The target is a histidine phosphatase family protein from a Polyangiaceae bacterium.

Target sequence: MKRLVVMRHAKSDWDAGASSDHERPLNERGRREAPSVGRELAERGYAPDIVLTSDSKRTTETLELAQPFWPNAKVVAMRALYHAGIVEVRDALPSVPTDAETLLVLGHNPGWEGMVSQLSGKHVEMKTSYAAVLESDADSFDAALAPGAKLKLVAMIKPHA

Starting minibinder: MRRYIVDAVRADGRRATASVPADRDERRLHRNLRRLHDAAFRLVRRGFRLRPYADDGESLRSLLK

Modelled complex:
């Protein structure tokens, strides 16, 4: 069994004084919400073994706030996941240890929302900080995420006020 | 082919848009979306507010094809 957690970065503002879109930081709401999703993932047994993340500021700040709840997670930041989708995630699978059971991918819409909808066969809405939990009976992430594969959407973790 | 657009408005009522073509090739689509987000950011730096969409994928609008 393999588990994929698809997590969208926490909330940021467009006018935060950053030098580029890539460097936009989280806003105060995003900084409050990211830990709650990180905590709930751990409490429900979905803490990742490995995280693949976009290298943008808002995704790395989201991870910094969530990862204290996942003390054994390995992290790989990749420019290829910046505004990406399922095809870039598949390209990144060589970075995932073959014995990893739970993979978290942290990135951006619309590609992240599209990925969950395609893999689950359900129309879903992925707001900031949301984490979708998908499961497959496959023995590898290569098989679980192969073109045409379907996974079971077992939870949508949302931030708490 | 569809286009993704971002609409923006300034306090003085000026309007602007930025847009990129959609693409059936997902890799080109994602590169185009990076360009669109950079363009949206530049509009904000010029004093525009992006039209209120959710901060998810609905902040982008496709043109009809």
């Amino acid at each position: 069994m393999k588990r994929l957690v698809v997590m969208r970065h926490a909330k940021s503002d467009w006018d935060a004084g950053a030098s580029s879109d890539h460097e936009r930081p989280l806003n105060e709401r995003g900084r409050r919400e990211a830990p709650s999703v990180g905590r709930e993932l751990a409490e429900r047994g979905y803490a990742p073994d490995i995280v693949l993340t976009s290298d943008s500021k808002r995704t790395t700040e989201t991870l910094e706030l969530a990862q204290p709840f996942w003390p054994n997670a390995k992290v790989v930041a990749m420019r290829a996941l910046y505004h990406a989708g399922i095809v870039e995630v598949r390209d990144a699978l060589p970075s995932v240890p073959t014995d990893a059971e739970t993979l978290l991918v942290l990135g951006h819409n619309p590609g992240w929302e599209g990925m969950v909808s395609q893999l689950s066969g359900k129309h879903v809405e992925m707001k900031t900080s949301y984490a979708a939990v998908l499961e497959s009976d496959a023995d590898s992430f290569d098989a679980a995420l192969a073109p045409g594969a379907k996974l079971k959407l077992v939870a949508m973790i949302k931030p708490h006020a | 082919m569809r286009r993704y657009i971002v609409d923006a408005v300034r306090a003085d009522g000026r309007r602007a848009t930025a847009s990129v073509p959609a693409d059936r090739d997902e890799r080109r689509l994602h590169r185009n979306l990076r360009r669109l987000h950079d363009a949206a950011f530049r509009l904000v730096r010029r004093g525009f507010r992006l039209r209120p969409y959710a901060d998810d994928g609905e902040s982008l609008r496709s043109l009809l094809k």

All structures and binding effects described here are computed predictions, not experimental measurements.

The first round puts E26D, R27Y and E58R into the starting binder, which is the initial reference, and predicted binding is weaker. Binder E26 and R27 originally rest against target V87, with R27 also forming a salt bridge to target D91. Tyrosine cannot supply that charge, but the variant has no reliable placement, and no single mutation can be blamed.

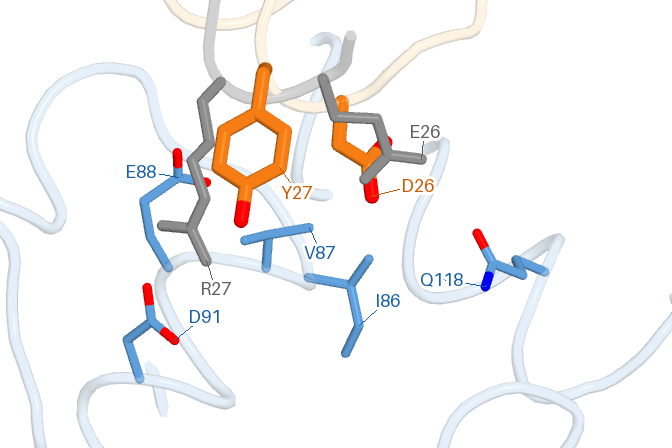
Binder R27Y and E26D near target V87, E88 and D91, with old side chains gray, new ones orange and target residues blue. Throughout, dashed lines are the polar contacts of just the one model drawn; the description keeps to bonds found in a majority of the models.

E26D, R34E and F41A together also weaken predicted binding, leaving the pose uncertain. In the reference, binder R34 hydrogen-bonds to the backbone of target Y82, while F41 covers target W14, A18 through D21, and R24. Reversing one side chain's charge and removing the other's ring could each be costly.

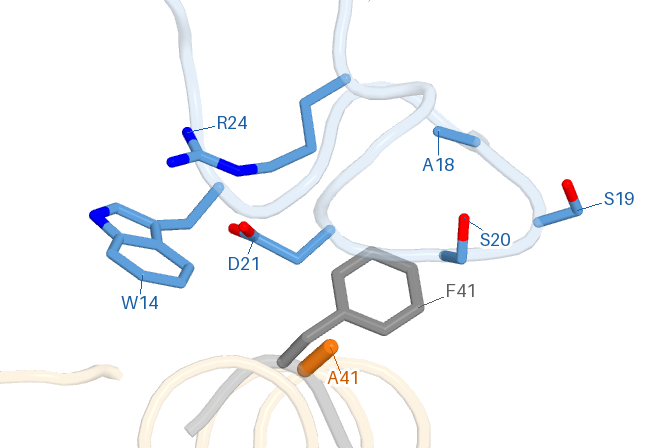
Binder F41A, laid onto the earlier pose, beside target W14, D21 and R24.

With R34Y alone, predicted binding is weaker. The arginine lies along target Y82 and H83, and a rigid tyrosine may be unable to reproduce its backbone hydrogen bond. The model finds no dependable pose to check this against.

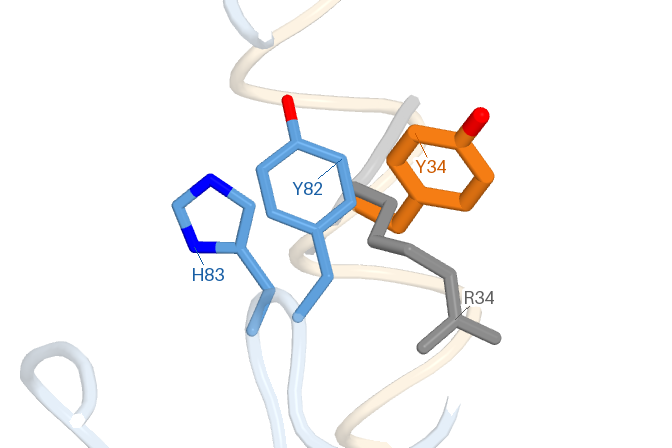
Binder R34Y beside target Y82 and H83.

Combining R27K, F41M and L60N gives weaker predicted binding. Lysine keeps the charge that pairs with target D91, methionine replaces the ring beside target W14 with a flexible chain, and binder L60 has no stable contact to lose. With the pose unresolved, their effects cannot be separated.

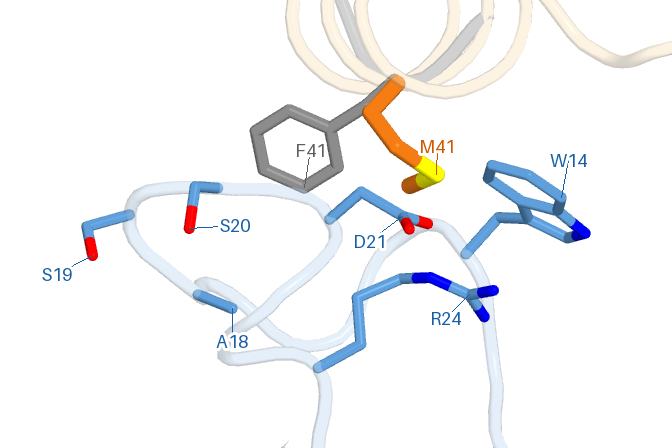
Binder F41M, laid onto the earlier pose, near target W14 and A18 through D21.

K65D makes predicted binding stronger and enters the reference. The binder's terminal lysine has no lasting partner, whereas aspartate forms salt bridges with target R8 and K11, touches T128 and hydrogen-bonds through its backbone to S12. Matching this positive patch probably anchors the tail, outweighing the lost contact between binder A40 and target W14.

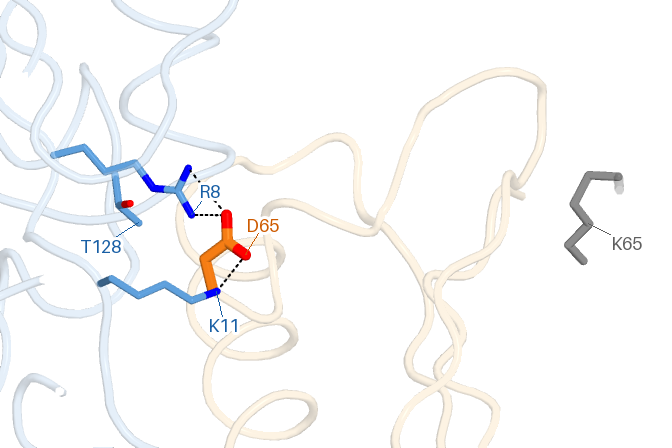
Binder K65D near target R8, K11 and T128, with the old binder laid onto the new pose.

After H30K, predicted binding is much weaker. Binder H30 fits against target H83, A84 and G85 and hydrogen-bonds to E88. Lysine could in principle pair with that glutamate, yet no convincing pose emerges, suggesting that the ring's shape matters.

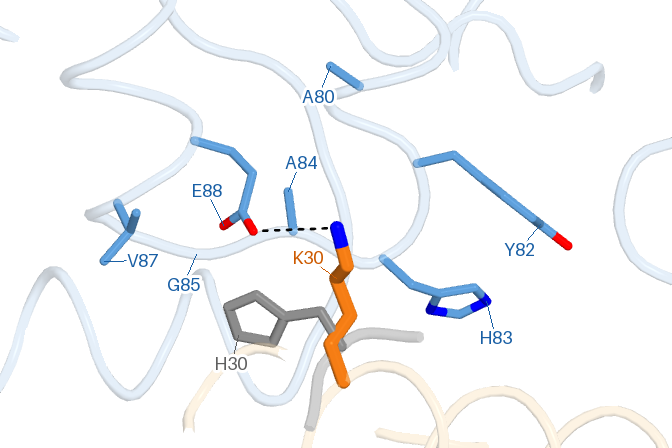
Binder H30K beside target H83, A84, G85 and E88.

H37R likewise leaves predicted binding far weaker. The binder's histidine leans on target H83, while the arginine variant cannot be placed reliably. A long cation may be hard to accommodate near target R24 and R58.

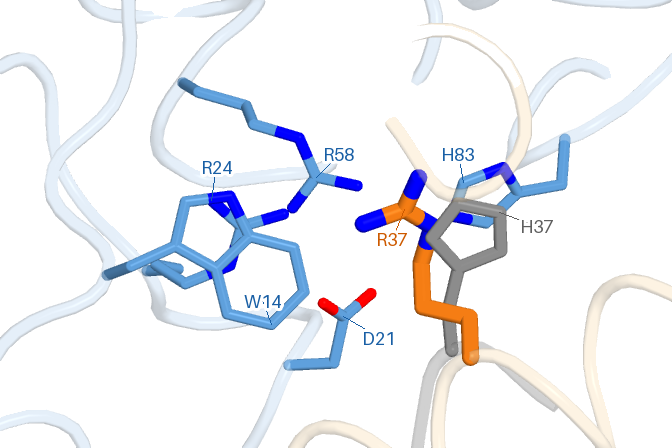
Binder H37R among target W14, D21, R24, R58 and H83.

H37V, at the same position, strengthens predicted binding and joins K65D in the reference. Valine keeps the contact with target H83 and adds one with D21, so an uncharged side chain seems to suit this spot. Binder D38 also loses its unfavorable closeness to the like-charged target D21, which may help, although binder L50 leaves target W14.

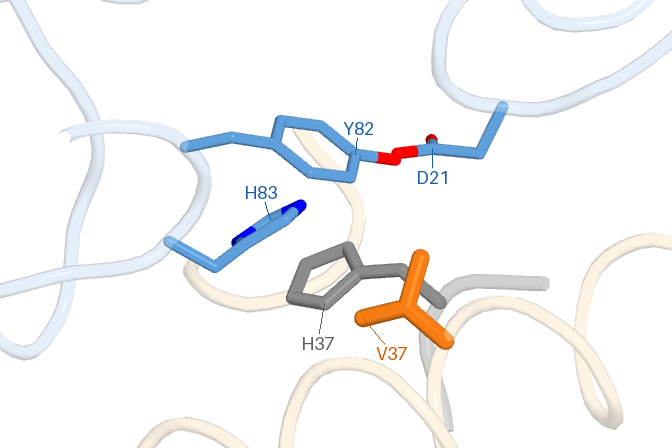
Binder H37V beside target D21, Y82 and H83.

L64F leaves predicted binding essentially unchanged and is not kept. Both binder side chains lie against target W14, and the backbone hydrogen bond to W14 survives while that to R24 disappears. Either hydrophobic residue apparently serves here.

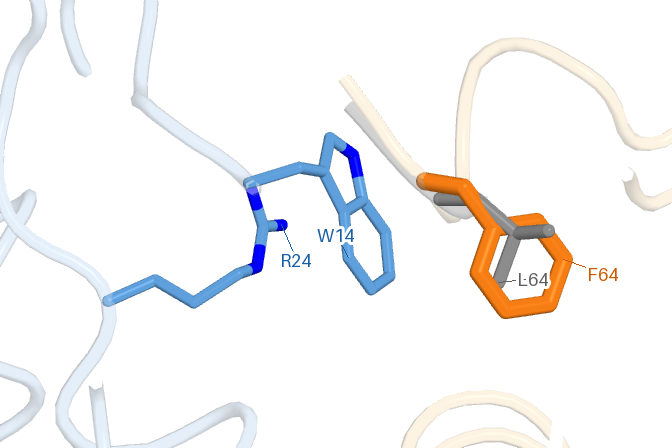
Binder L64F near target W14 and R24.

With F41I, predicted binding becomes much weaker. Isoleucine still reaches target W14 and S20 but gives up A18, S19 and D21. The smaller side chain probably underfills this surface, and a new hydrogen bond from binder R45 to the backbone of target G17 does not compensate.

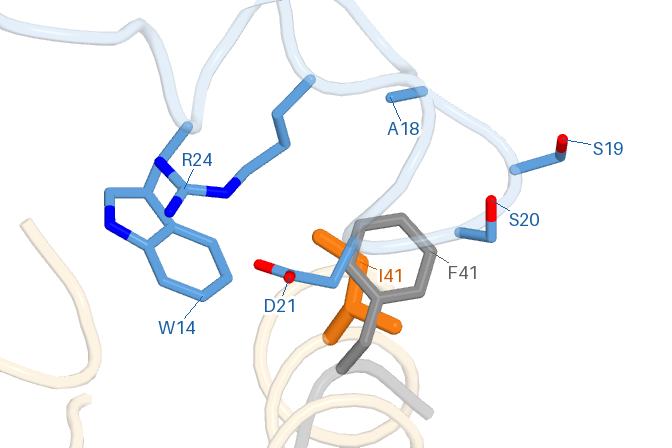
Binder F41I beside target W14 and A18 through D21.

The combination E26S, L33V and R34L sharply weakens predicted binding. All three positions keep their target neighbors, V87, P110 and the Y82–H83 pair respectively, but leucine cannot make arginine's hydrogen bond to the Y82 backbone. Binder L64 also loses its packing against target W14, so the cost may be spread across the interface.

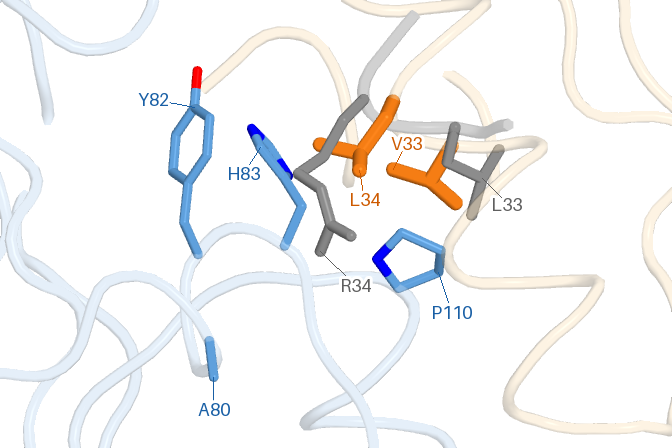
Binder R34L and L33V near target Y82, H83 and P110.

Predicted binding is far weaker with H30R. Arginine gains a salt bridge to target E88 and a hydrogen bond to the A80 backbone, but abandons A84 and G85, and binder R34 slips off target H83. As with lysine, positive charge seems a poor substitute for histidine's compact fit.

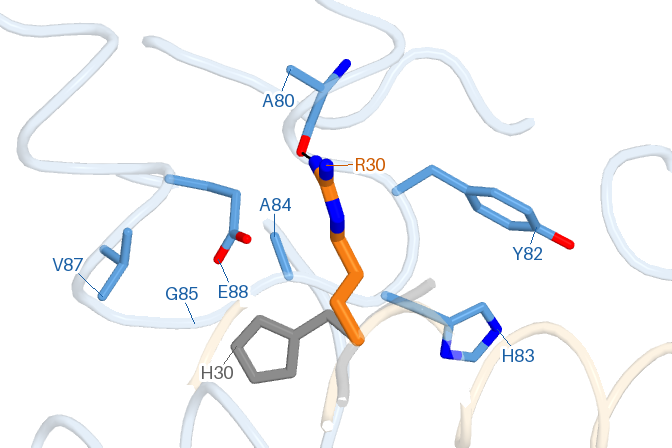
Binder H30R near target A80, A84, G85 and E88.

R27Y, now on its own, gives much weaker predicted binding. Tyrosine only grazes target V87 and E88, and the salt bridge to D91 is gone. Losing both arginine's packing and its charge pairing is a plausible cause.

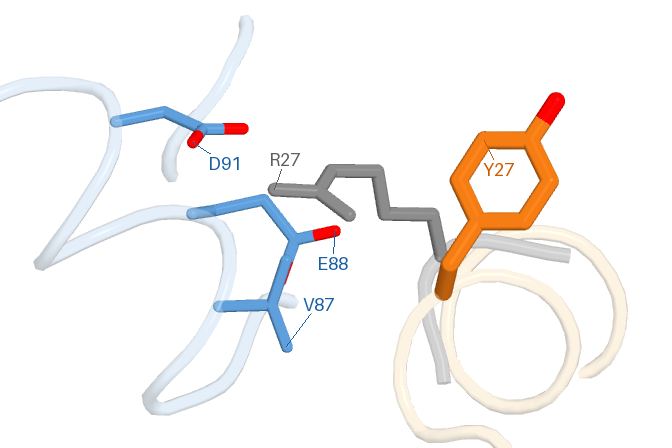
Binder R27Y beside target V87, E88 and D91.

E26I also weakens predicted binding greatly, and no trustworthy pose remains. Binder E26 touches target V87, which might seem a good partner for isoleucine. The contacts do not explain this result.

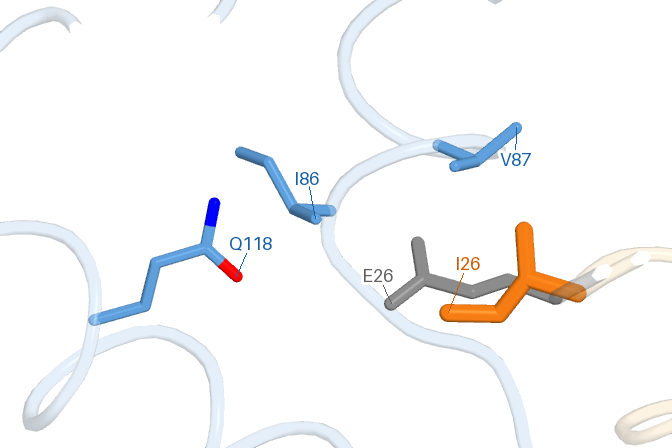
Binder E26I near target I86, V87 and Q118.

For L63R, predicted binding is weaker. Leucine sits against target P110, but arginine finds no steady partner and the binder shifts. Binder S62 and L64 lose target N109 and W14 respectively, despite new contacts elsewhere. A nonpolar residue here probably helps seat the tail.

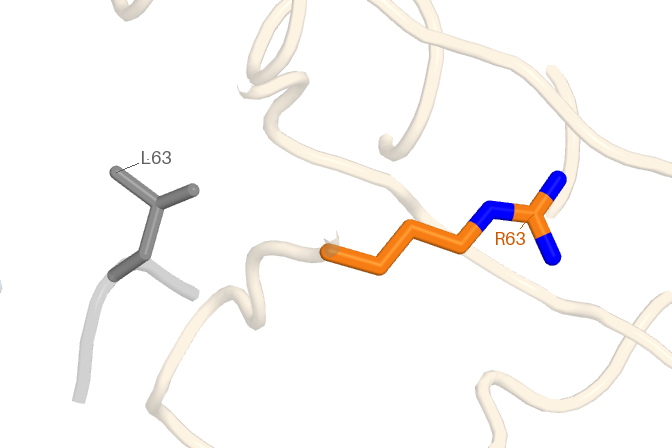
Binder L63R, with the old binder laid onto the new pose and no target residue close enough to draw.

Introducing H30R, V37F and F41I together makes predicted binding far weaker. Binder F37 retains target D21 and H83, I41 covers much of the surface around W14, and R30 pairs with E88. However, binder E26 and R27 leave target V87, and the D91 salt bridge breaks. H30R and F41I are each unfavorable alone, so the blame is unclear.

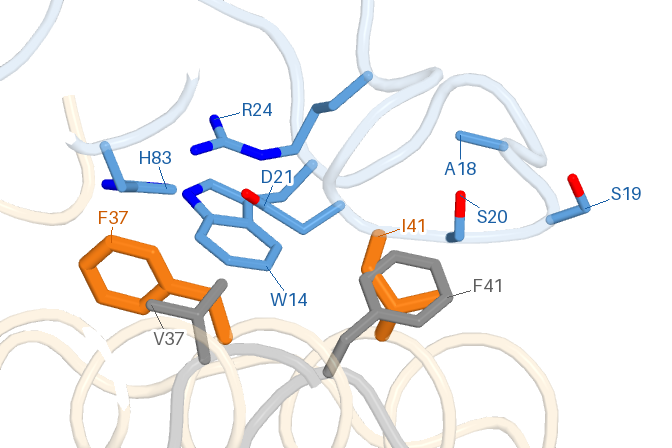
Binder F41I and V37F near target W14, D21 and H83.

When V37F and F41I come with S62D, predicted binding is again much weaker. Binder D62 trades target N109 for bonds to R8, K11 and W14, while binder D65 loses its salt bridge to target R8. F37 and I41 leave their usual partners for target P110. The two aspartates may compete for one positive patch, displacing the helix.

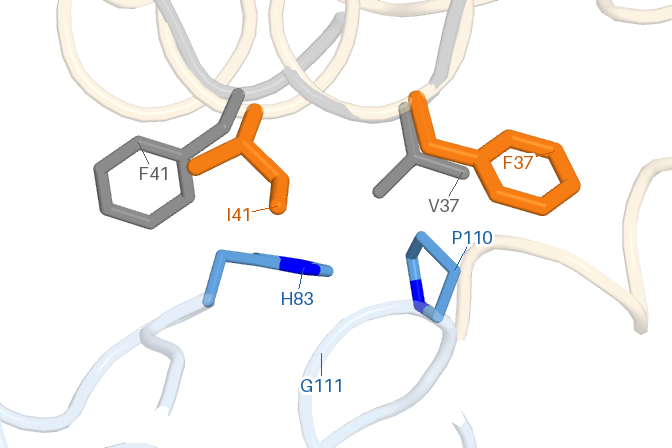
Binder F41I and V37F near target H83 and P110, with the old binder laid onto the new pose.

V37F, F41I and L64F together yield stronger predicted binding, and all three enter the reference. Binder F37 spans target W14, D21 and H83, I41 contacts W14, A18, S20, D21 and R24, and F64 also lies against W14. Binder H30 and D38 gain hydrogen bonds to the target backbone at H83 and D21, while E26 and R27 leave target V87. The ring at 37 may make up for the one removed at 41, but that pair fares badly with other companions, so the gain belongs to the whole combination.

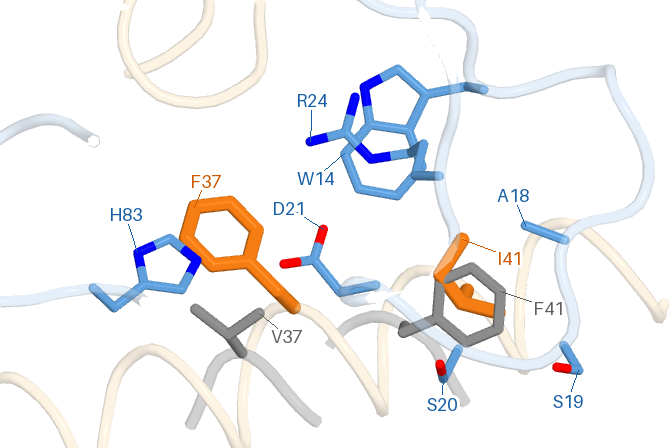
Binder F41I and V37F among target W14, D21, R24 and H83.

With R45L, predicted binding is much weaker and the pose becomes uncertain. In the reference, binder R45 hydrogen-bonds to the backbone of target G17 and A18. Leucine's side chain cannot do this, which probably loosens the hold on that loop.

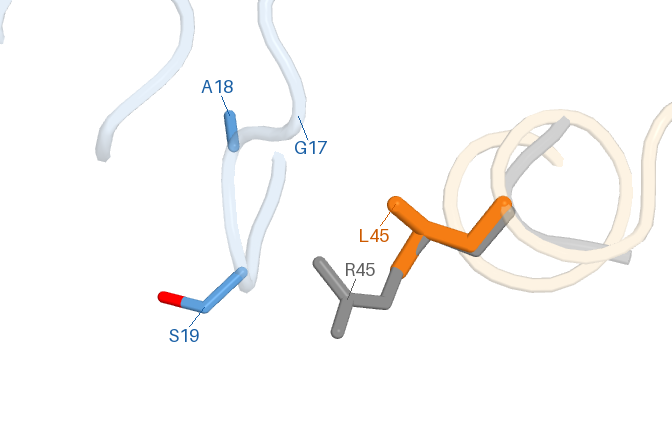
Binder R45L, laid onto the earlier pose, beside target G17, A18 and S19.

The best design carries H37F, F41I, L64F and K65D relative to the start. Its predicted binding is far stronger, and its interface is modelled with confidence.

Final sequence: MRRYIVDAVRADGRRATASVPADRDERRLHRNLRRLFDAAIRLVRRGFRLRPYADDGESLRSLFD

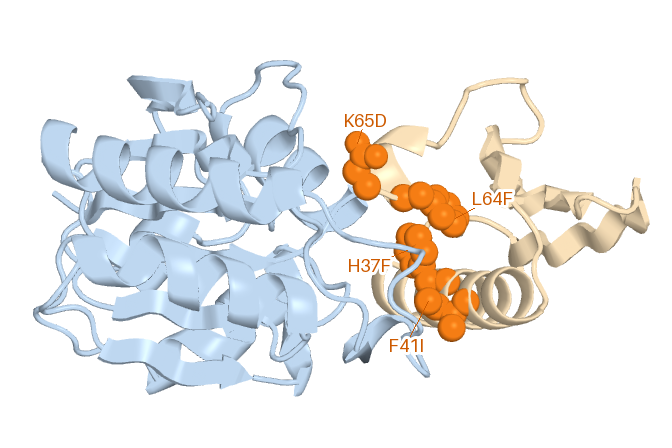
The final complex, with the target pale blue, the binder pale orange and side chains that differ from the start as orange spheres.

The predictions favor a hydrophobic cluster around target W14, supplied by binder F37, A40, I41, V44, L50 and F64. Position 37 suits an uncharged side chain, valine or, in the right combination, phenylalanine. Position 41 favors phenylalanine unless both 37 and 64 carry rings, when isoleucine works. Along the helix, the predictions favor histidine at 30 against target H83 and A84, arginine at 34 against Y82 and H83, and arginine at 45 for the G17–A18 backbone. Leucines at binder positions 33 and 63 cover target P110, and aspartate at 65 meets the positive patch around target K11.

The predictions disfavor long cations at binder positions 30, 37 and 63, tyrosine at 34, leucine at 45 and, less certainly, an extra acid at 62. Binder E26 and R27 are also safer kept: they make no steady contact in the final complex, but replacing either alone greatly weakens predicted binding in an earlier reference.